# Changing a nanobody against mouse KLRB1B

Our target was the C-type lectin domain of mouse killer cell lectin-like receptor subfamily B member 1B, allele B: HRDKCFHVSQVSNTWKECRIDCDKKGATLLLIQDQEELRFLLDSIKEKYNSFWIGLSYTLTDMNWKWINGTAFNSDVLKITGVTENGSCAAISGEKVTSEGCSSDNRWICQ

Our starting binder was this nanobody of 113 residues: QVQLQESGGGLVQAGGSLRLSCAASGNTSGFRNVGWYRQAPGKEREFVAAISYRGETAYADSVKGRFTISRDNAKNTVYLQMNSLKPEDTAVYYCASGNLDYWGQGTQVTVSS

The two are predicted to dock like this:
Amino acid sequence: HRDKCFHVSQVSNTWKECRIDCDKKGATLLLIQDQEELRFLLDSIKEKYNSFWIGLSYTLTDMNWKWINGTAFNSDVLKITGVTENGSCAAISGEKVTSEGCSSDNRWICQ
Amino acid sequence: QVQLQESGGGLVQAGGSLRLSCAASGNTSGFRNVGWYRQAPGKEREFVAAISYRGETAYADSVKGRFTISRDNAKNTVYLQMNSLKPEDTAVYYCASGNLDYWGQGTQVTVSS
């Protein structure tokens, strides 16, 4: 998105480890504002078949997804597909934002 | 979309018990993770308890040990068993699901001292 730089990993790890890696680099896991930004990101990413962790996770206590910057997820502007359970994390997969278990291995995007 | 209806509220003396129900109808595919919230007059709506489709539970500290959330997936219903009620529990209790997109109309719980 406009003047936004991001780095796509070449390896895979769990969501927590990917967040730690971004933090070590002075970056954060990707934040997506809405469907328009998602579409722009998808057009920029050449490897559309892969799954990539983003900075969004779910806890039962919040009963909602929350971005790692503390902002609550807004389903009016961005859609998440798949089953949401306690301990779910969000990834870009199949050109969509999808729910997956946080212990799965995915590549990731830092920003 | 899913429609949520609470029941089981009422007037009870302190130390008493009530059981709230949240029944889902319509498109129940959105009735997976379900929570109870409450709102007393002049206060913000606050989290009480939640249960995942698989049965994992979470509770606010103020109700732990007194309230129990459970579910019957065959009936698309979630329950809140409220024991050892205190006047501070007086509120309208709301059922919510769908990442807080869907809310019931609420049921009044009044705990008299």

The site to keep in mind comprised the target's strand residues Tyr58, Met63, Asn64 and Trp65, and its loop residues Leu60, Thr61, Asp62, Val83, Thr84, Glu85 and Asn86. Numbering runs sequentially along each chain, with no antibody scheme.

All the structures and binding outcomes here were computed, and none was measured. At each step, a script changed the nanobody that had fared best until then, which I'll call the working design.

## Gly35→Ala

We began in CDR1 with Gly35→Ala, which produced weaker predicted binding. The change added a methyl group where there had been no side chain. Neither the starting nanobody nor this variant could be placed reliably on the target, so we had no contacts to explain the loss. Gly35 stayed.

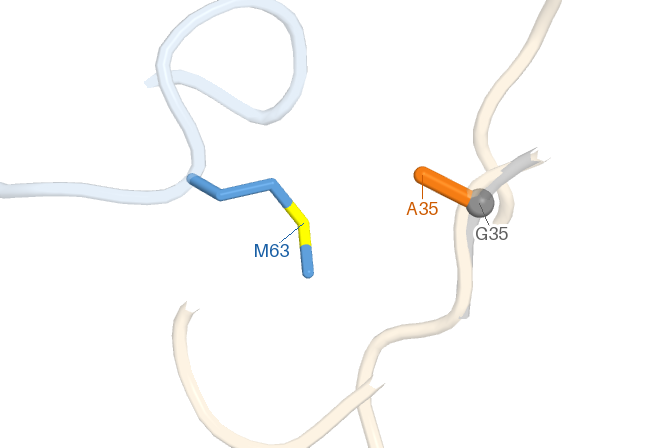
Gly35→Ala near target Met63, with the old binder laid onto the new pose, the old side chain gray, the new one orange and target residues blue. Throughout, dashed lines are the polar contacts of just the one model drawn; the text counts only contacts that most of the models share.

## Ile51→Phe/Ser52→Gly

For Ile51→Phe/Ser52→Gly, in CDR2, the binding outlook was likely negative. One position gained an aromatic ring, while its neighbor lost a hydroxyl and gained backbone freedom. The pose remained uncertain, and the pair was dropped without our knowing which change mattered.

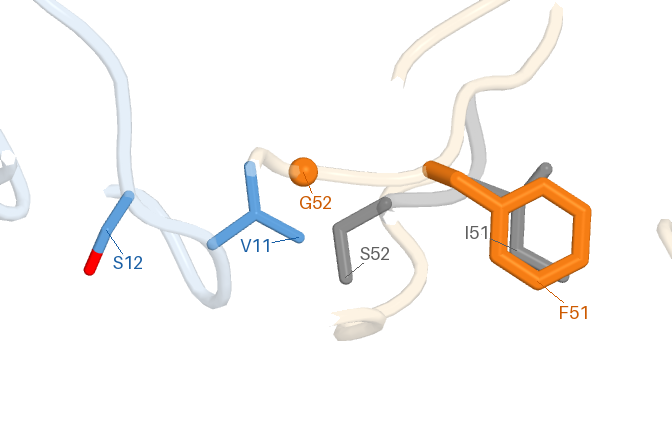
Ile51→Phe/Ser52→Gly with target Val11 and Ser12, the old binder laid onto the new pose.

## Gly35→Ser/Ile51→Leu

Against the working design, Gly35→Ser/Ile51→Leu came out as a predicted loss. It put a small polar group in CDR1 and moved a side-chain branch in CDR2, with no dependable pose to interpret. Both positions had now appeared in two losses, though only position 35 had been changed alone. We kept the originals.

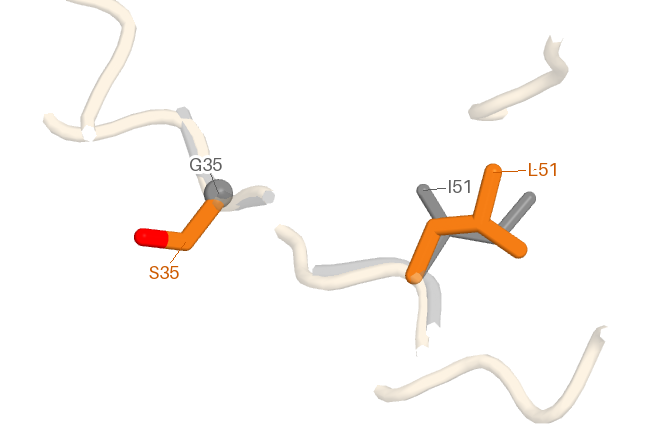
Gly35→Ser/Ile51→Leu, the old binder laid onto the new pose, with no target residue near enough to draw.

## Asn99→Gly

In CDR3, Asn99→Gly weakened the modelled binding. Removing the amide side chain would be expected to loosen the loop and leave less surface to offer the target. The placement was too doubtful to confirm that, and Asn99 remained.

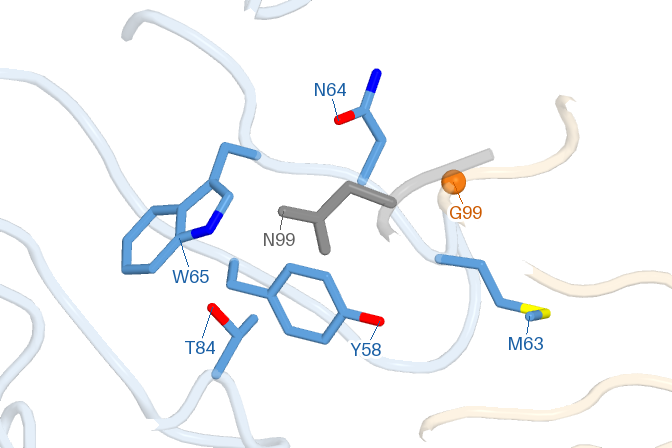
Asn99→Gly with target Tyr58, Met63, Asn64, Trp65 and Thr84.

## Arg54→Leu/Ala58→Leu

The forecast for Arg54→Leu/Ala58→Leu was unfavorable. Together they made CDR2 greasier and removed a positive charge. Hydrophobic groups help when they find a surface to cover, and no trustworthy pose showed these finding one. Neither was kept.

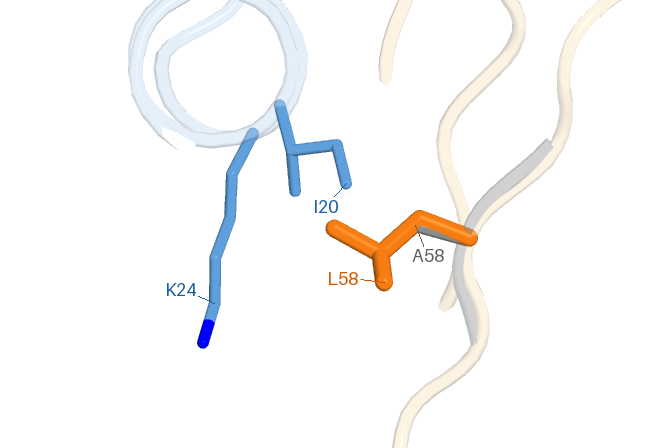
The Ala58→Leu change with target Ile20 and Lys24, the old binder laid onto the new pose.

## Ala96→Lys/Ser97→Arg

Ala96→Lys/Ser97→Arg scored as a loss in predicted binding relative to the working design. Two long, positive side chains replaced two small ones at the start of CDR3. With the complex still unresolved, we couldn't separate bulk from charge, or one position from the other. The pair was discarded.

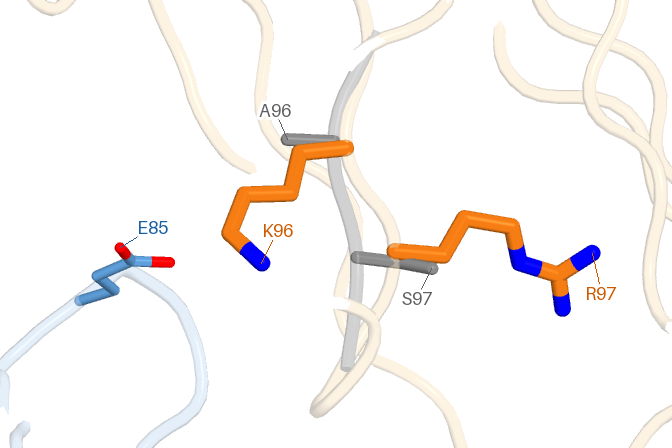
Ala96→Lys/Ser97→Arg with target Glu85, the old binder laid onto the new pose.

## Asn33→Thr

Asn33→Thr left predicted binding essentially unaltered. This CDR1 residue stayed small and polar, trading an amide for a hydroxyl and a methyl. No convincing pose emerged, and the working design kept Asn33.

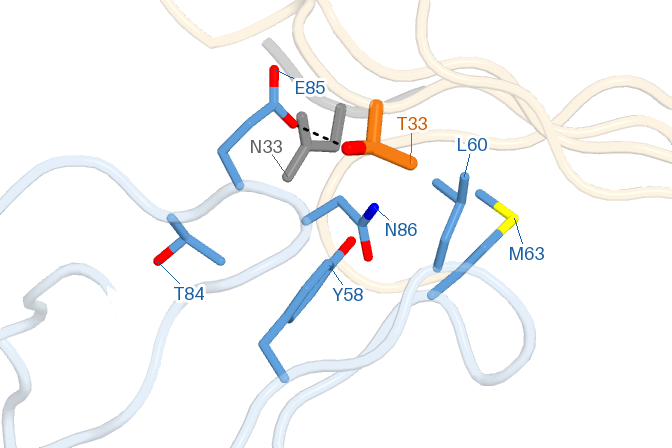
Asn33→Thr with target Tyr58, Leu60, Met63, Thr84, Glu85 and Asn86.

## Ala58→Tyr

For the nanobody's Ala58→Tyr, the binding outlook was probably negative. Both larger residues tried at this CDR2 position had now accompanied losses, the leucine as part of a pair. Perhaps space was limited, although no reliable structure showed it. Alanine stayed.

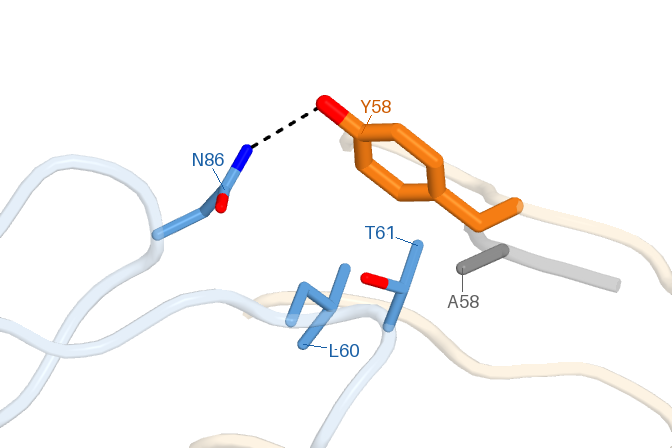
The nanobody's Ala58→Tyr with target Leu60, Thr61 and Asn86.

## Asn99→Pro

Set beside the working design, Asn99→Pro was a computed loss. Proline restricts the backbone and removes its hydrogen-bond donor. So neither loosening nor stiffening this part of CDR3 had helped, and an uncertain pose left the reason open. We retained asparagine.

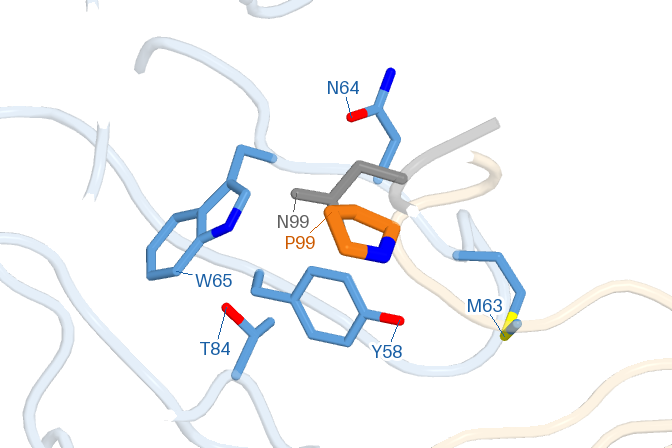
Asn99→Pro with target Tyr58, Met63, Asn64, Trp65 and Thr84.

## Ala50→Trp

What Ala50→Trp produced was weaker predicted binding. The largest side chain replaced one of the smallest at the start of CDR2. Crowding was a plausible cause, but we had no credible placement to check it against. The change was dropped.

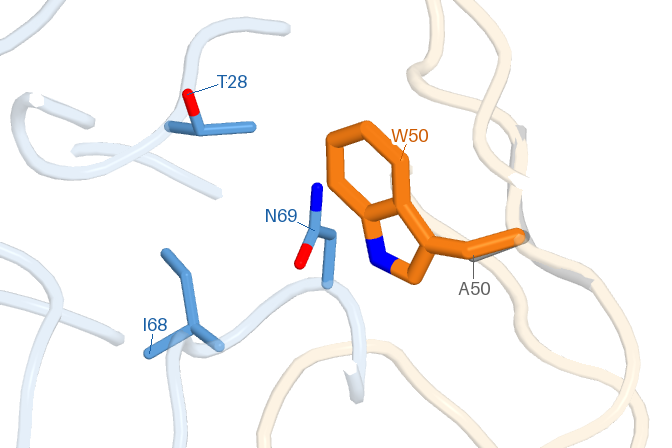
Ala50→Trp with target Thr28, Ile68 and Asn69, the old binder laid onto the new pose.

## Tyr53→Phe

The binding outlook for Tyr53→Phe was likely neutral. It removed only the hydroxyl from a CDR2 ring, suggesting that this group contributed little. The binding geometry stayed unclear, and Tyr53 remained for the next step.

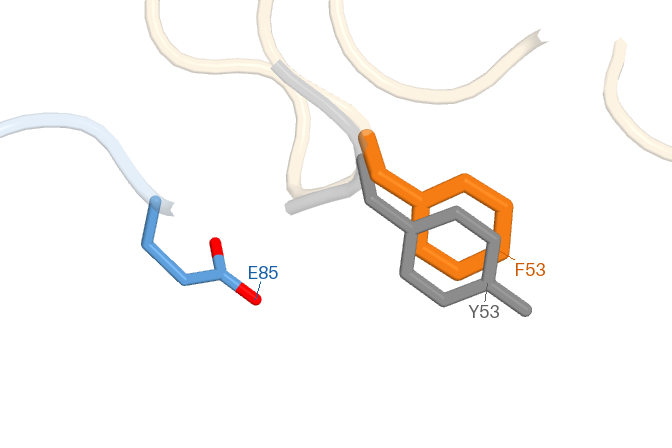
Tyr53→Phe with target Glu85.

## Val34→Thr/Asn99→Arg

Val34→Thr/Asn99→Arg lost ground to the working design in predicted binding. CDR1 received a polar group of similar shape to valine, and CDR3 a long, charged side chain. There was no firm pose and no way to divide the blame, so both were set aside.

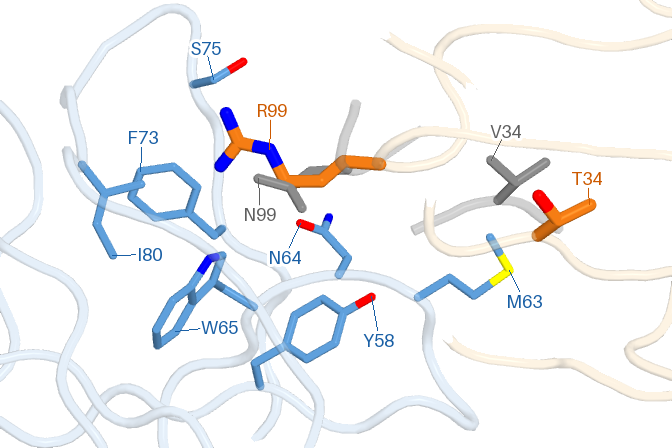
Val34→Thr/Asn99→Arg with target Tyr58, Met63, Asn64, Trp65, Phe73, Ser75 and Ile80.

## Asn99→Leu

Asn99→Leu produced tighter predicted binding, and it became the working design. Now we had a pose worth reading. Where asparagine had offered no dependable contacts, leucine nestled against the target's Tyr58, Asn64, Trp65 and Phe73.

Notice that three of those four are aromatic. Leucine is close to asparagine in size, but it can cover such a surface without burying a polar amide. I'd infer that this position favored a flexible hydrophobic side chain on an ordinary backbone, which glycine, proline and arginine had not supplied.

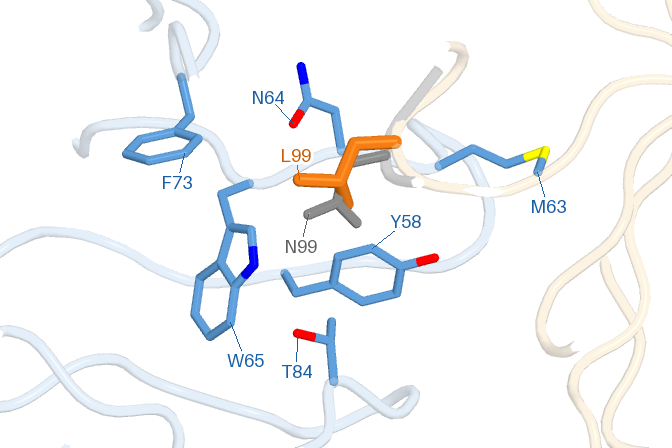
Asn99→Leu with target Tyr58, Met63, Asn64, Trp65, Phe73 and Thr84.

## Glu56→Leu

For Glu56→Leu, the predicted effect on binding was negative. This CDR2 glutamate had been hydrogen-bonded to the target's Asn86. Leucine's side chain cannot make that bond, and with it the pose became uncertain again. The polar contact may have helped position the nanobody, so Glu56 stayed.

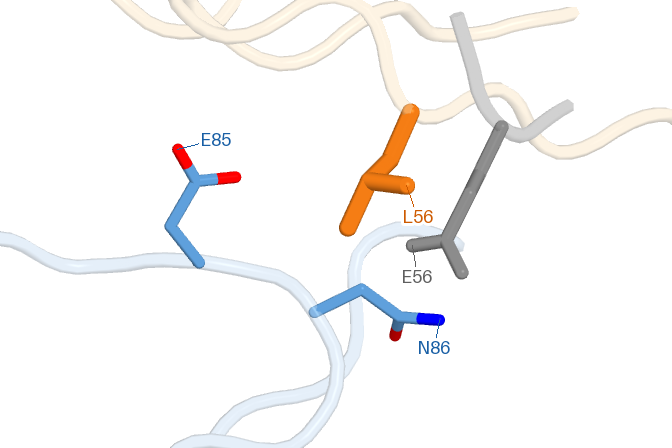
Glu56→Leu with target Glu85 and Asn86.

## Asn33→Asp/Tyr53→Arg

Compared with the working design, Asn33→Asp/Tyr53→Arg was a large predicted gain, and both were carried forward.

In CDR1, Asn33 had hydrogen-bonded to the target's Tyr58 and Thr84 backbone, while resting against Leu60. Asp33 kept the Tyr58 bond, switched its backbone partner to Asn86, and lay against target Tyr58, Leu60, Glu85 and Asn86. In CDR2, Arg53 only grazed target Glu85, as the tyrosine had.

Elsewhere, the nanobody's Arg54 gained a salt bridge to target Glu85 and a hydrogen bond to the Asn86 backbone, while its Leu99 lost contact with target Phe73.

You might worry about Asp33 sitting near Glu85, since both are negative. The nearby arginines may have offset that repulsion as the nanobody settled against this loop. Neither change was tested alone, so the credit belongs to the pair.

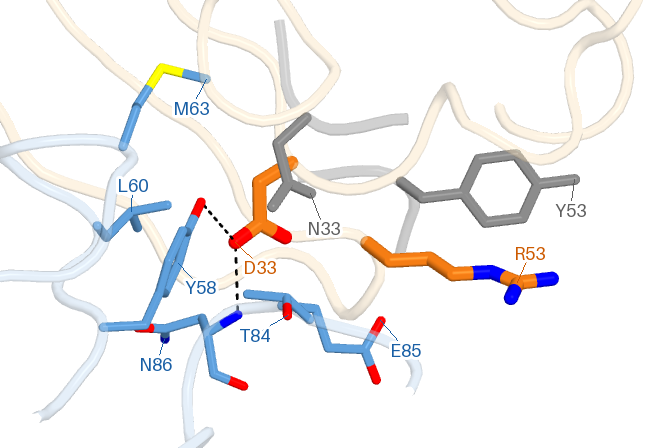
Asn33→Asp/Tyr53→Arg with target Tyr58, Leu60, Met63, Thr84, Glu85 and Asn86.

## Ser52→Arg

Ser52→Arg produced much weaker predicted binding. The CDR2 serine had fitted against the target's Leu60 and Asn86. Arginine kept those contacts, reached target Tyr58, and hydrogen-bonded to Ser88 and the Gly87 backbone. The nanobody's Arg53 and Arg54 also gained packing against target Glu85 and Asn86, respectively.

But look at CDR1. Arg32 came away from target Val83, and Asp33 stopped packing against target Tyr58 and Glu85. My reading is that the long side chain made its contacts by disturbing a better arrangement next door. We kept Ser52.

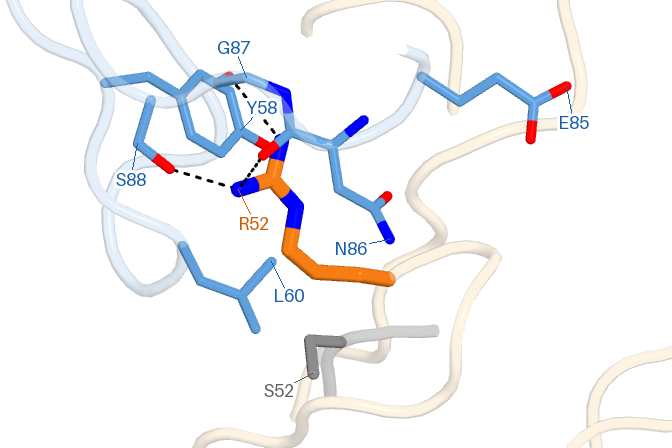
Ser52→Arg with target Tyr58, Leu60, Glu85, Asn86, Gly87 and Ser88.

## Leu100→Ile

The binding outlook for Leu100→Ile was likely negative. Both versions of this CDR3 residue leaned on the target's Met63, but the nanobody's Arg54 lost its hydrogen bond to the target's Asn86 backbone. Isoleucine branches closer to the main chain and may have shifted the fit, although the local contacts didn't explain the loss. Leucine stayed.

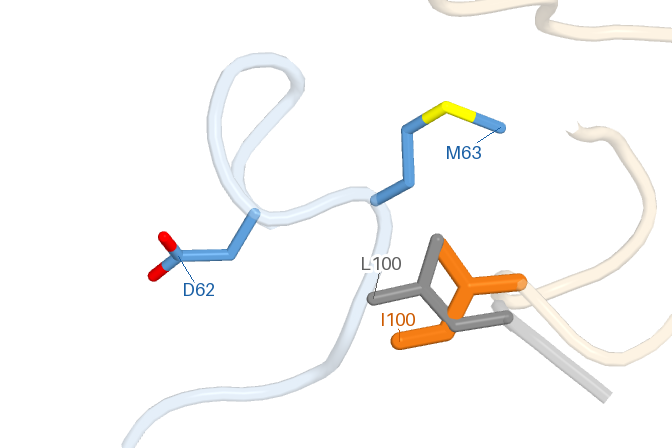
Leu100→Ile with target Asp62 and Met63.

## Ser97→Lys

Ser97→Lys was a predicted gain over the working design, and we carried it forward. Serine and lysine alike only brushed the target's Met63. The difference appeared two residues along CDR3, where Leu99 gained a hydrogen bond from its own backbone to that of target Met63. The longer side chain may have helped indirectly, by favoring a loop shape that allowed this bond.

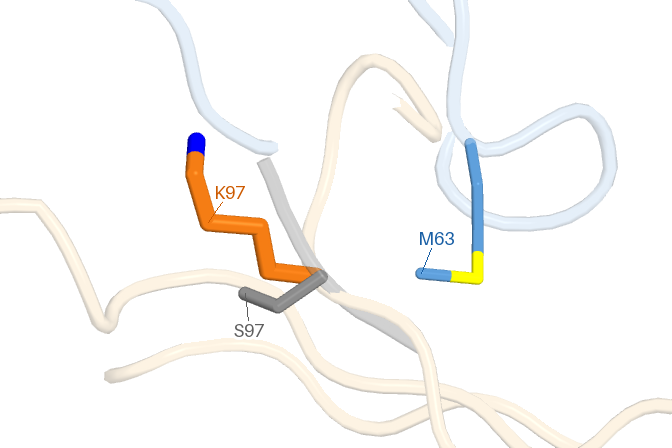
Ser97→Lys with target Met63.

## Lys97→Arg

Lys97→Arg left modelled binding about where it was. Arginine, too, made only glancing contact with target Met63, so either long, positive residue seemed acceptable. That suggested the earlier Ala96→Lys/Ser97→Arg loss owed something to Lys96 or to the different background. We kept Lys97.

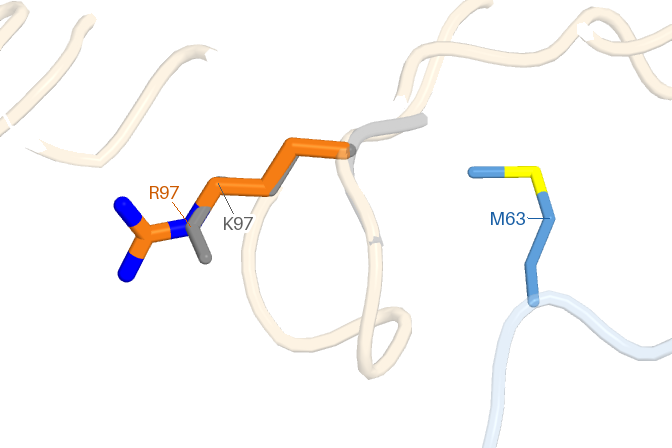
Lys97→Arg with target Met63.

## The resulting nanobody

The best design overall carried Asn33→Asp/Tyr53→Arg/Ser97→Lys/Asn99→Leu: QVQLQESGGGLVQAGGSLRLSCAASGNTSGFRDVGWYRQAPGKEREFVAAISRRGETAYADSVKGRFTISRDNAKNTVYLQMNSLKPEDTAVYYCAKGLLDYWGQGTQVTVSS

Its predicted binding was far better than the starting nanobody's, and its interface was modelled with confidence. Some contacts had shifted along the way. The salt bridges to target Glu85 now came from Arg32 and Arg53, with Arg54 no longer among the contacts, and Leu99 packed against target Tyr58 and Thr84.

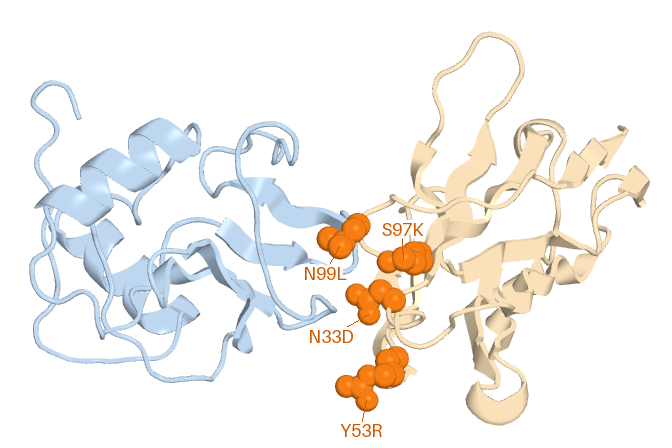
The whole final complex, with the target pale blue, the binder pale orange and the side chains that differ from the start as orange spheres.

## What this target wants from a binder

First, the predictions favored hydrophobic cover around the target's Tyr58, Leu60, Thr61 and Met63. The nanobody's Leu99 covered Tyr58 and paired its backbone with Met63, while Leu100 and framework Tyr37 pressed against Met63. Framework Phe47 met Thr61, and the small Ala50, Ser52 and Ala58 fitted around Leu60.

Second, they favored polar partners, especially for the target's Glu85 and Asn86. The nanobody's Arg32 and Arg53 supplied positive charge to Glu85, Glu56 hydrogen-bonded to Asn86, and Asp33 linked target Tyr58 with the Asn86 backbone. At the edge, lysine or arginine suited binder position 97.

What the predictions disfavored in the binder was extra bulk at 50, 52 or 58, a side chain at 35, leucine in place of Glu56, glycine or proline at 99, and isoleucine at 100. The lessons for 35, 50 and 58 came from uncertain poses, so hold them more loosely. Above all, the models favored a side chain that preserved its neighbors' fit over one that simply collected more contacts of its own.